Student: The target is a NIPSNAP family protein from Leisingera, possibly a single domain of it: MLYDLRTYRCRPGTMRRQLDFYAEQGFDAQRRHLGEPLFYGSVETGDVNSYVHLWQYRDAADRQTRRAALYKDPDWLEYRTRGAAFGYQTEQHNTLLRPAAFWTPPHQD

The starting minibinder is: GEFQKSVDTAKATADAIREYRESLAKKGSKSADTLIKWDAKNDTLQSFRVMARDLEQIPEFRASVRRYVARIDAISPSPPPWQ

Predicted structure:
């Protein structure tokens, strides 16, 4: 299993607008290709103008295939185009994670 | 074999990212197309790094893998600014 923890930072006062925009115009497209995220939510303490989401893949090849398909989806491209124009997000980064040998993830058939 | 093909792909992707950064410097502006292309290239580099970590555990590949990782790290992408 391979996990992709994604963190996006928004300008102060714009995070609710960004998440509403994503819910309306990006979530269905992303979910269609990547499946259900294991978590999606905003930061309550620390860097509070951020939101995080966690995706699960079988391996790096699976991630590459599914993300490539996502970036061919016209609904996703429209979402990204409108998002860039709105400019609510100021940073993005992600971290790929491997589960520890002792840890068994929840079942995700 | 399959490892060499993956190394060749990662090298080509790293070179494309360098050319893209140079293109951005010439244009002096950010666009949605720019962000989308960066995400795709970053995904490819991250996939290579996952595979490289596995292959580094195999002595026959270790020196070759470390060499290519060092080259890619020297030109690692920065996320484009949003505003």
């Amino acid at each position: 299993m391979l996990y992709d923890l994604r963190t996006y930072r928004c300008r102060p006062g714009t995070m609710r607008r960004q998440l509403d925009f994503y819910a309306e115009q990006g979530f269905d497209a992303q979910r269609r290709h990547l499946g259900e995220p294991l978590f999606y939510g905003s930061v309550e303490t620390g860097d509070v103008n951020s939101y995080v989401h966690l995706w699960q893949y079988r391996d790096a090849a699976d991630r590459q295939t599914r993300r490539a398909a996502l970036y061919k989806d016209p609904d996703w491209l429209e979402y990204r185009t409108r998002g860039a124009a709105f400019g609510y997000q100021t940073e993005q980064h992600n971290t790929l994670l491997r589960p520890a040998a002792f840890w068994t993830p929840p079942h995700q058939d | 074999g399959e490892f060499q093909k993956s190394v060749d792909t990662a090298k080509a992707t790293a070179d494309a990212i360098r050319e893209y950064r140079e293109s951005l410097a010439k244009k002096g502006s950010k666009s949605a197309d720019t962000l989308i292309k960066w995400d795709a290239k970053n995904d490819t580099l991250q996939s290579f790094r996952v595979m490289a970590r596995d292959l580094e555990q195999i002595p026959e590949f270790r020196a070759s893998v470390r060499r290519y990782v060092a080259r890619i790290d020297a030109i690692s992408p920065s996320p484009p600014p949003w505003q």

Tutor: All structures and outcomes here are computed rather than measured, with each swap judged by how a model rates the predicted interface.

Student: The first trial pairs K5A in the binder's first helix with A63E in its third. Neither original residue holds a contact with the target. What happens?

Tutor: The variant is predicted to bind more weakly, and the model cannot place it reliably. The contacts don't explain this, and neither swap can be singled out.

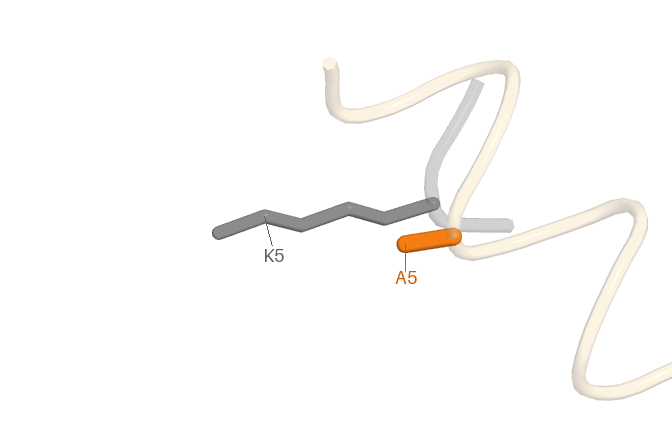
K5A overlaid on the earlier pose, with no target residue near enough to draw; close-ups show old side chains in gray, new ones in orange and target residues in blue. Each close-up shows one of several predicted models, with close polar atoms joined by dashes; the description keeps to bonds found in a majority of the models.

Student: What about A32L, in the second helix, where alanine rests against the target's Thr81?

Tutor: Predicted affinity is lower, with no dependable docking. Leucine may be too bulky for this spot.

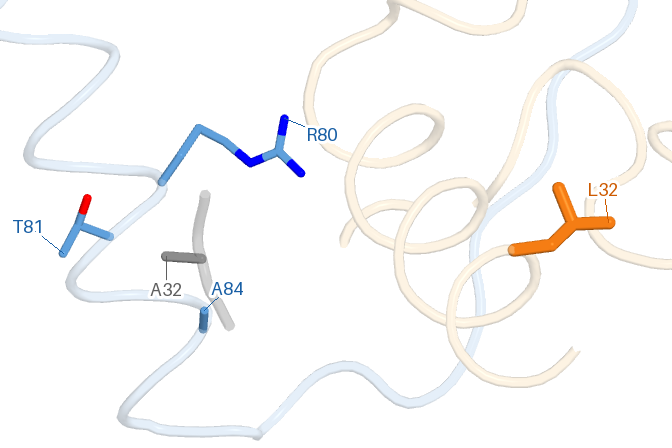
A32L overlaid on the earlier pose, beside target Arg80, Thr81 and Ala84.

Student: R71E reverses a charge in the third helix, where the arginine has no lasting target contact.

Tutor: It is predicted to bind far more tightly and becomes the current lead. The glutamate makes no steady contact either, but binder Ala32 now meets target Arg80, binder Ala40 meets target Tyr71, and that tyrosine's hydrogen bond passes from binder Asp39 to Asp43. A more negative binder may suit this arginine-rich surface, though the effect is indirect.

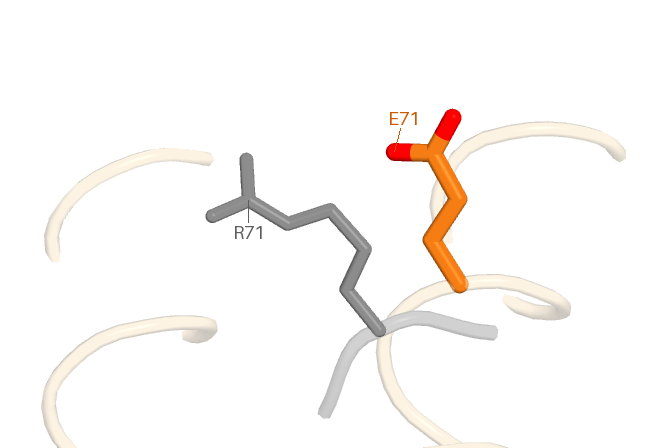
R71E, with no target residue close enough to draw.

Student: Next come A25R and T44P. Ala25, in the first helix, is free of the target, while Thr44, in the second, hydrogen-bonds to target Gln64.

Tutor: The pair is far inferior by the score. Arg25 finds no partner, and Pro44 touches Gln64 without the hydrogen bond. The binder shifts, and its Ala32 loses target Arg80 and Thr81. Proline could distort the helix, but its share isn't isolated.

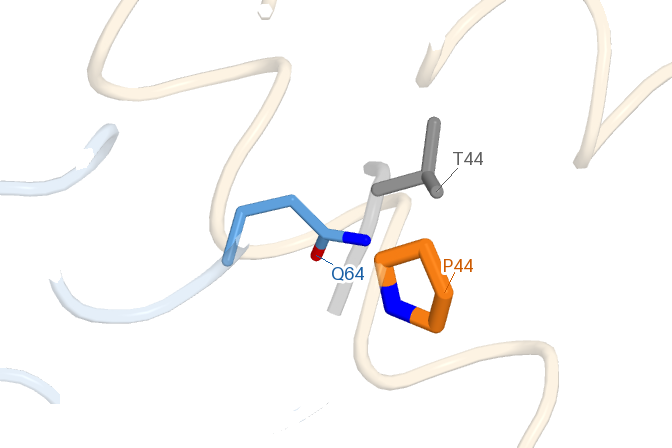
T44P beside target Gln64.

Student: And Q4E, at a first-helix glutamine with no steady target contact?

Tutor: That is computed to be unfavorable. Glu4 stays unengaged, and binder Ala32 slips from target Arg80. The cause is unclear, but extra negative charge evidently doesn't help everywhere.

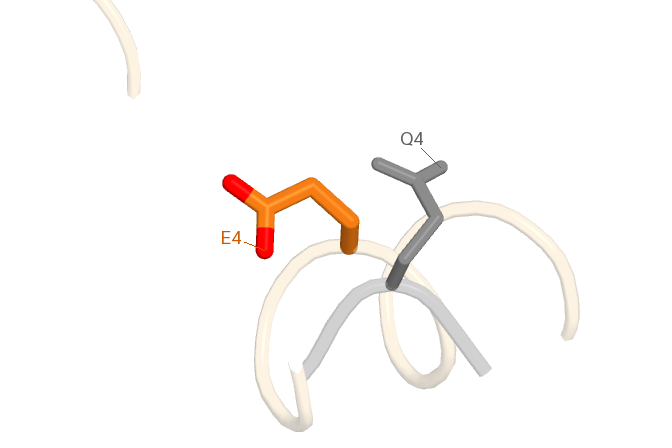
Q4E, with no target residue within drawing range.

Student: S31A changes a loop serine that grazes target Ala84.

Tutor: Predicted affinity falls. The light touch disappears, as do the contact of binder Ala32 with target Arg80 and the hydrogen bond from binder Asp43 to target Tyr71. Serine may help position the start of the second helix.

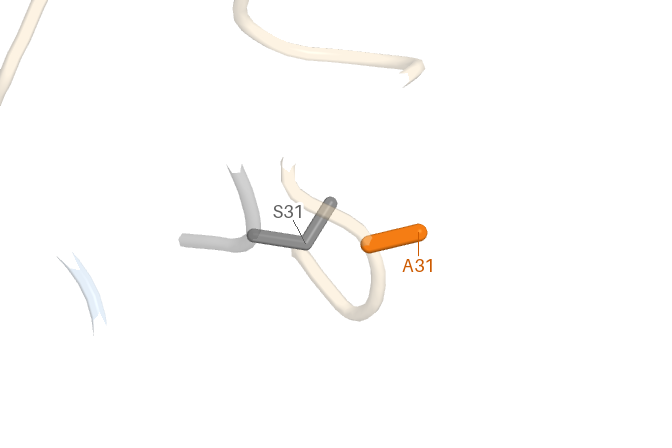
S31A, with no target residue shown nearby.

Student: How about D43S with D54E, both in the second helix? Asp43 forms salt bridges with target Arg63 and Arg67 and hydrogen-bonds to Tyr71; Asp54 pairs with target Arg98.

Tutor: Binding is predicted to be much weaker, and no reliable arrangement emerges. Removing a charge shared between arginines is a plausible cause, though the longer acid at 54 could also contribute.

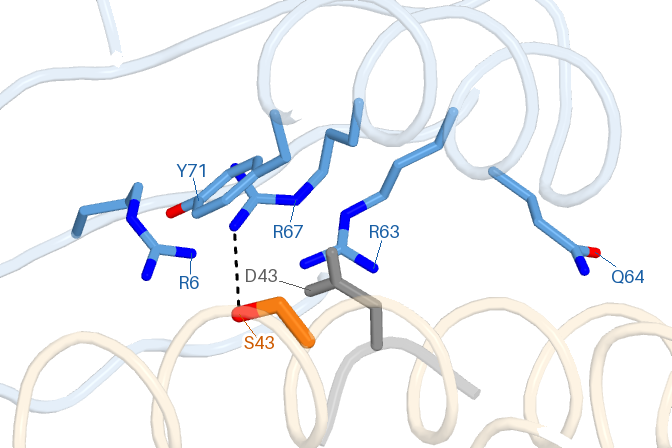
D43S among target Arg6, Arg63, Gln64, Arg67 and Tyr71.

Student: Now T44S with V65A. Thr44 has its hydrogen bond to target Gln64, and Val65, in the third helix, has no target partner.

Tutor: This is superior by the score, so both swaps enter the current lead. Ser44 keeps the bond, and Ala65 stays clear of the target. The binder shifts: its Asp43 gains a salt bridge to target Arg6 and a backbone hydrogen bond to Arg63, while handing the Tyr71 bond back to binder Asp39. Smaller side chains may let it settle differently, but neither swap alone can take credit.

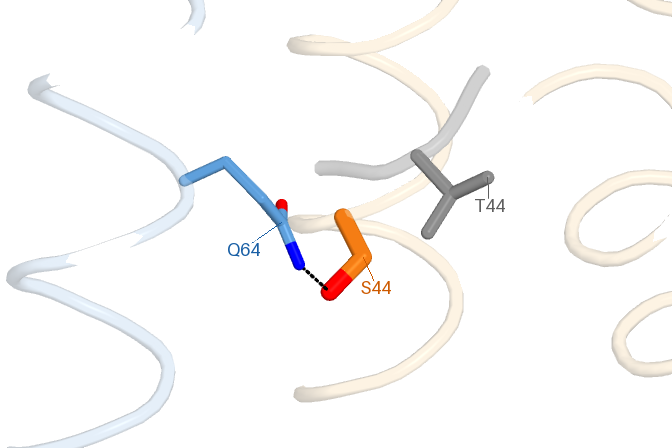
T44S beside target Gln64.

Student: W82F alters the binder's tail, where tryptophan lies against target Gln89, Glu91 and Gln92, hydrogen-bonding to the last.

Tutor: Predicted affinity is essentially unchanged, and the current lead stays. Phenylalanine keeps only the Gln89 contact, which suggests the others add little.

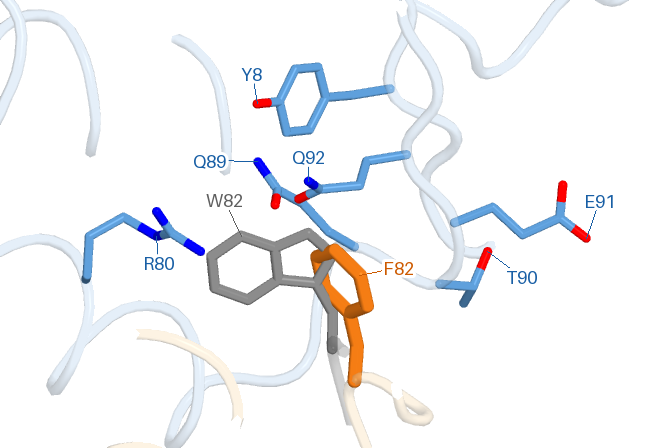
W82F near target Tyr8, Arg80, Gln89, Thr90, Glu91 and Gln92.

Student: What does D54W do, given the aspartate's salt bridge to target Arg98?

Tutor: It is computed to be highly unfavorable, leaving the binder's placement uncertain. Tryptophan is large and uncharged, so the lost charge pair, crowding or both may be responsible.

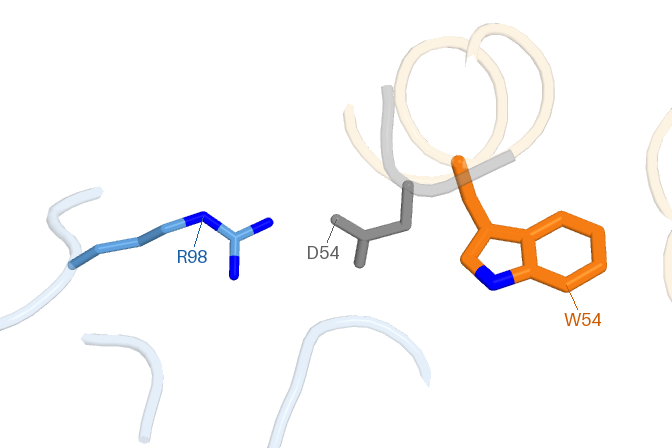
D54W overlaid on the earlier pose, beside target Arg98.

Student: Then D39Y, in the second helix. The aspartate pairs with target Arg80 and hydrogen-bonds to Tyr71 and Gln92.

Tutor: Predicted affinity drops sharply, and the model finds no convincing fit. Tyrosine can form hydrogen bonds, but probably cannot replace a compact negative charge in this polar cluster.

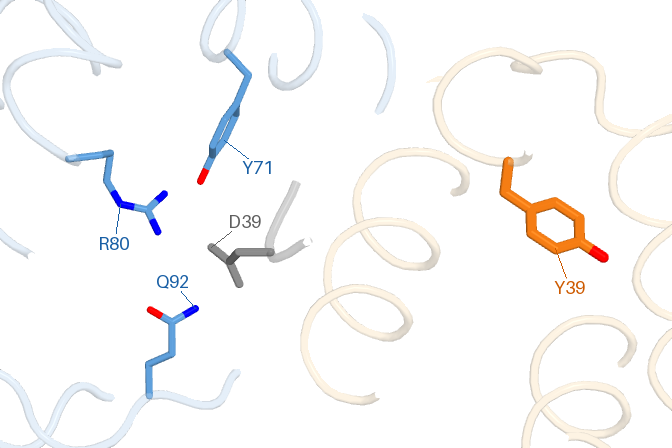
D39Y overlaid on the earlier pose, with target Tyr71, Arg80 and Gln92.

Student: M51S replaces a second-helix methionine that covers target Ala60 and Ala61.

Tutor: By the score, it is far inferior. Serine only brushes Ala60, and binder Trp82 loses its close fit with target Gln92. This small nonpolar patch seems to need a longer side chain.

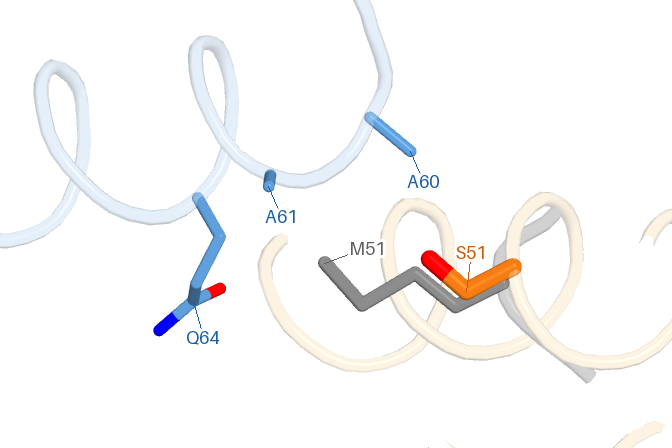
M51S near target Ala60, Ala61 and Gln64.

Student: And F48L, a helical turn earlier, where the ring leans on target Gln64?

Tutor: The variant is predicted to bind more weakly. Leucine makes no lasting contact, perhaps because it lacks the ring's reach and flat face.

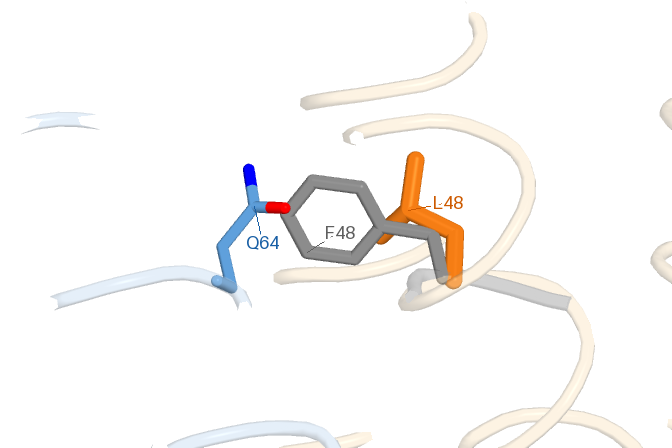
F48L beside target Gln64.

Student: M51Q puts glutamine in place of the methionine over target Ala60 and Ala61.

Tutor: Predicted affinity is lower, though the loss is smaller than with serine. Glutamine reaches both alanines, so length apparently helps, but its polar amide probably suits their methyl groups less than methionine does.

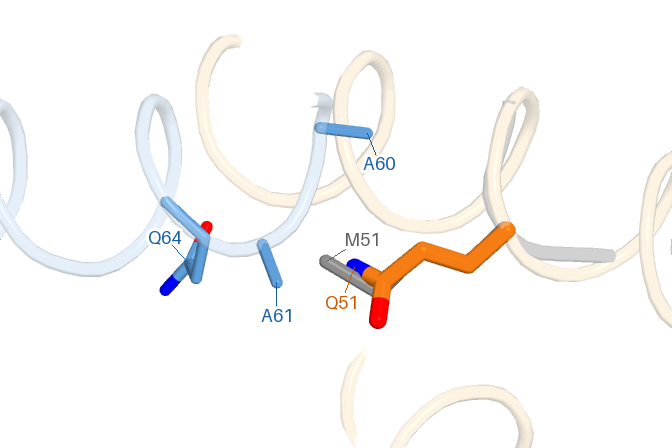
M51Q near target Ala60, Ala61 and Gln64.

Student: What of S47T? This second-helix serine hydrogen-bonds to target Arg63 and sits against Gln64.

Tutor: The swap is computed to be unfavorable. Threonine keeps those contacts and adds target Ala60, but binder Gln46 loses its hydrogen bond to Arg63. The added methyl may disturb that neighboring bond.

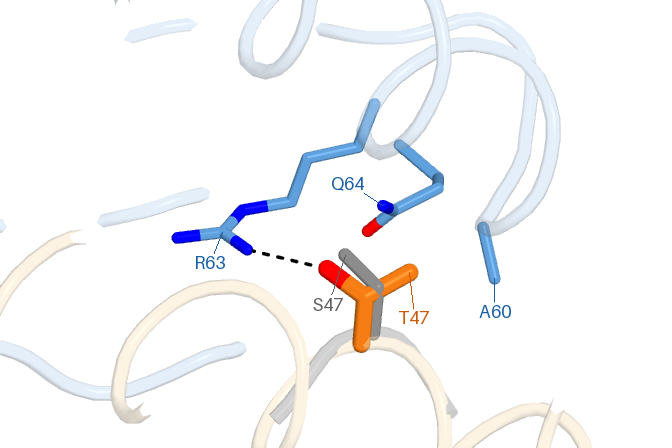
S47T with target Ala60, Arg63 and Gln64.

Student: K41Y changes a second-helix lysine that has no steady contact with the target.

Tutor: Predicted affinity is much higher, making this the current lead. Tyr41 has no steady contact either. Binder Thr9 now meets target Gln64 as binder Phe48 leaves it, while binder Asp39 rests against target Tyr71 and Asp43 takes over the hydrogen bond. Removing a positive charge or adjusting how the helices fit together might help, but the contacts don't settle why.

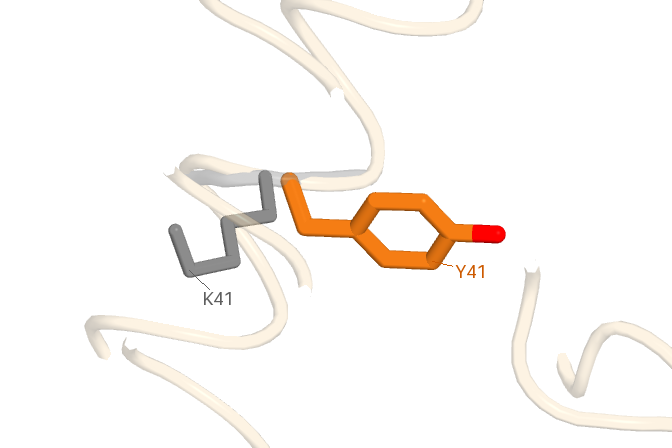
K41Y, with no target residue near enough to draw.

Student: What about S44V, where the serine hydrogen-bonds to target Gln64?

Tutor: It is predicted to bind far more weakly. Valine touches Gln64 and keeps a hydrogen bond involving the backbone, but binder Thr9 loses Gln64 and binder Asp43 loses target Arg6. Since similarly shaped threonine served in earlier leads, the missing hydroxyl is the likelier cause.

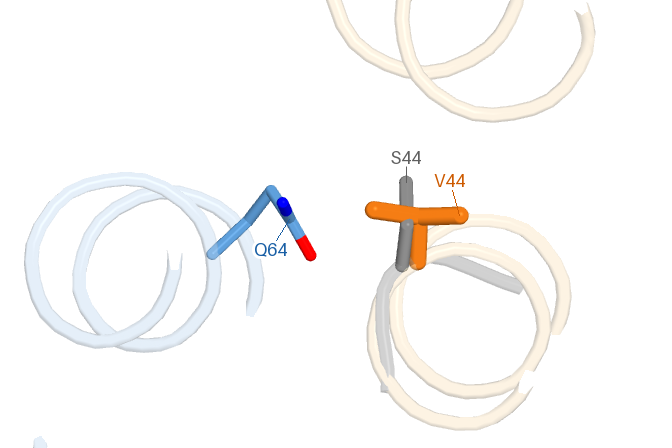
S44V beside target Gln64.

Student: Next, A40V with L45A, both in the second helix. Ala40 touches target Tyr71, and Leu45 has no target partner.

Tutor: By the score they are about level with the current lead, which stays. Val40 still touches Tyr71, and Ala45 remains unengaged. Tyr71's hydrogen bond moves to binder Asp39, binder Asp43 loses target Arg6, and binder Ser44 loses its bond to target Gln64. Gains, including binder Trp82 meeting target Glu91, may offset the losses.

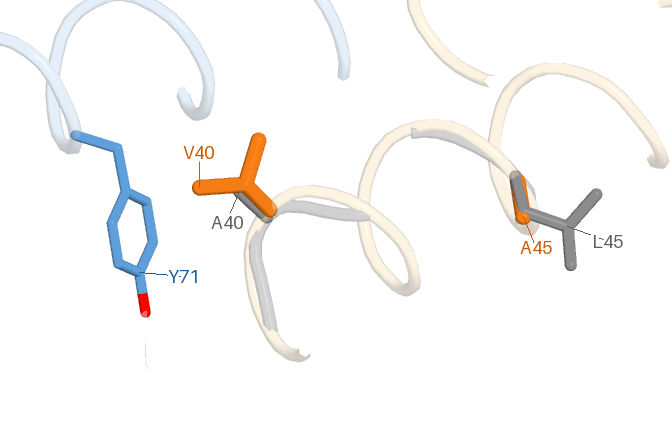
A40V and L45A, with target Tyr71.

Student: And A40V alone, at that same contact with target Tyr71?

Tutor: Predicted affinity again holds about steady, so it isn't kept. Valine retains the contact, with the same hydrogen-bond exchange and loss of the Arg6 bridge. There seems to be room for valine without benefit, and L45A appears to matter little.

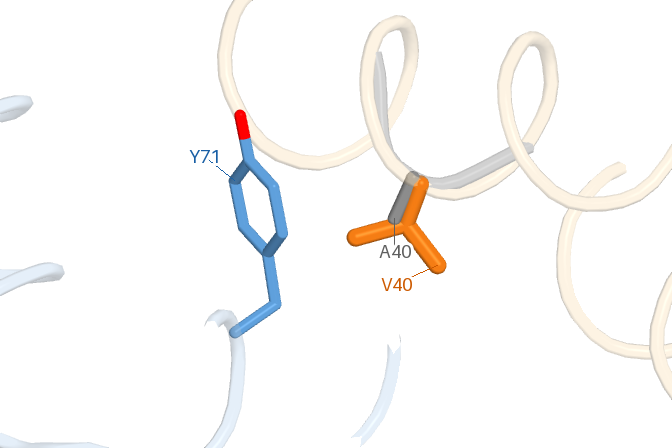
A40V beside target Tyr71.

Student: Which design is best overall?

Tutor: The one carrying K41Y, T44S, V65A and R71E. It has a confidently modelled interface and is predicted to bind far more tightly than the start: GEFQKSVDTAKATADAIREYRESLAKKGSKSADTLIKWDAYNDSLQSFRVMARDLEQIPEFRASARRYVAEIDAISPSPPPWQ

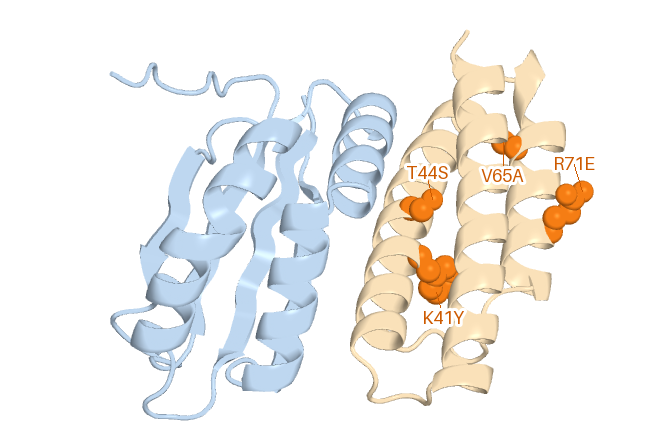
The final complex, with the target pale blue, the binder pale orange and side chains that differ from the start as orange spheres.

Student: So what does this target want from a binder?

Tutor: The predictions favor a helix presenting acids to the target's arginines: Asp39 to Arg80, Asp43 to Arg6, Arg63 and Arg67, and Asp54 to Arg98. They favor small hydroxyl side chains at binder positions 44 and 47, near target Gln64 and Arg63, and long, nonpolar Met51 over target Ala60 and Ala61. Binder Ile36 against target Tyr71 and Arg80, Gln46 bonded to Arg63 and Asn94, and Val50 against Ala60 also contribute contacts, though none was varied.

On the binder, the predictions argue against bulk at 32, aromatic replacements for the acids at 39 and 54, losing the hydroxyl at 44, and short or polar residues at 51. Positions 40 and 82 tolerate modest changes. The largest computed gains come from replacing Arg71 and Lys41, positive residues without steady target contacts, so positions outside the interface deserve attention too.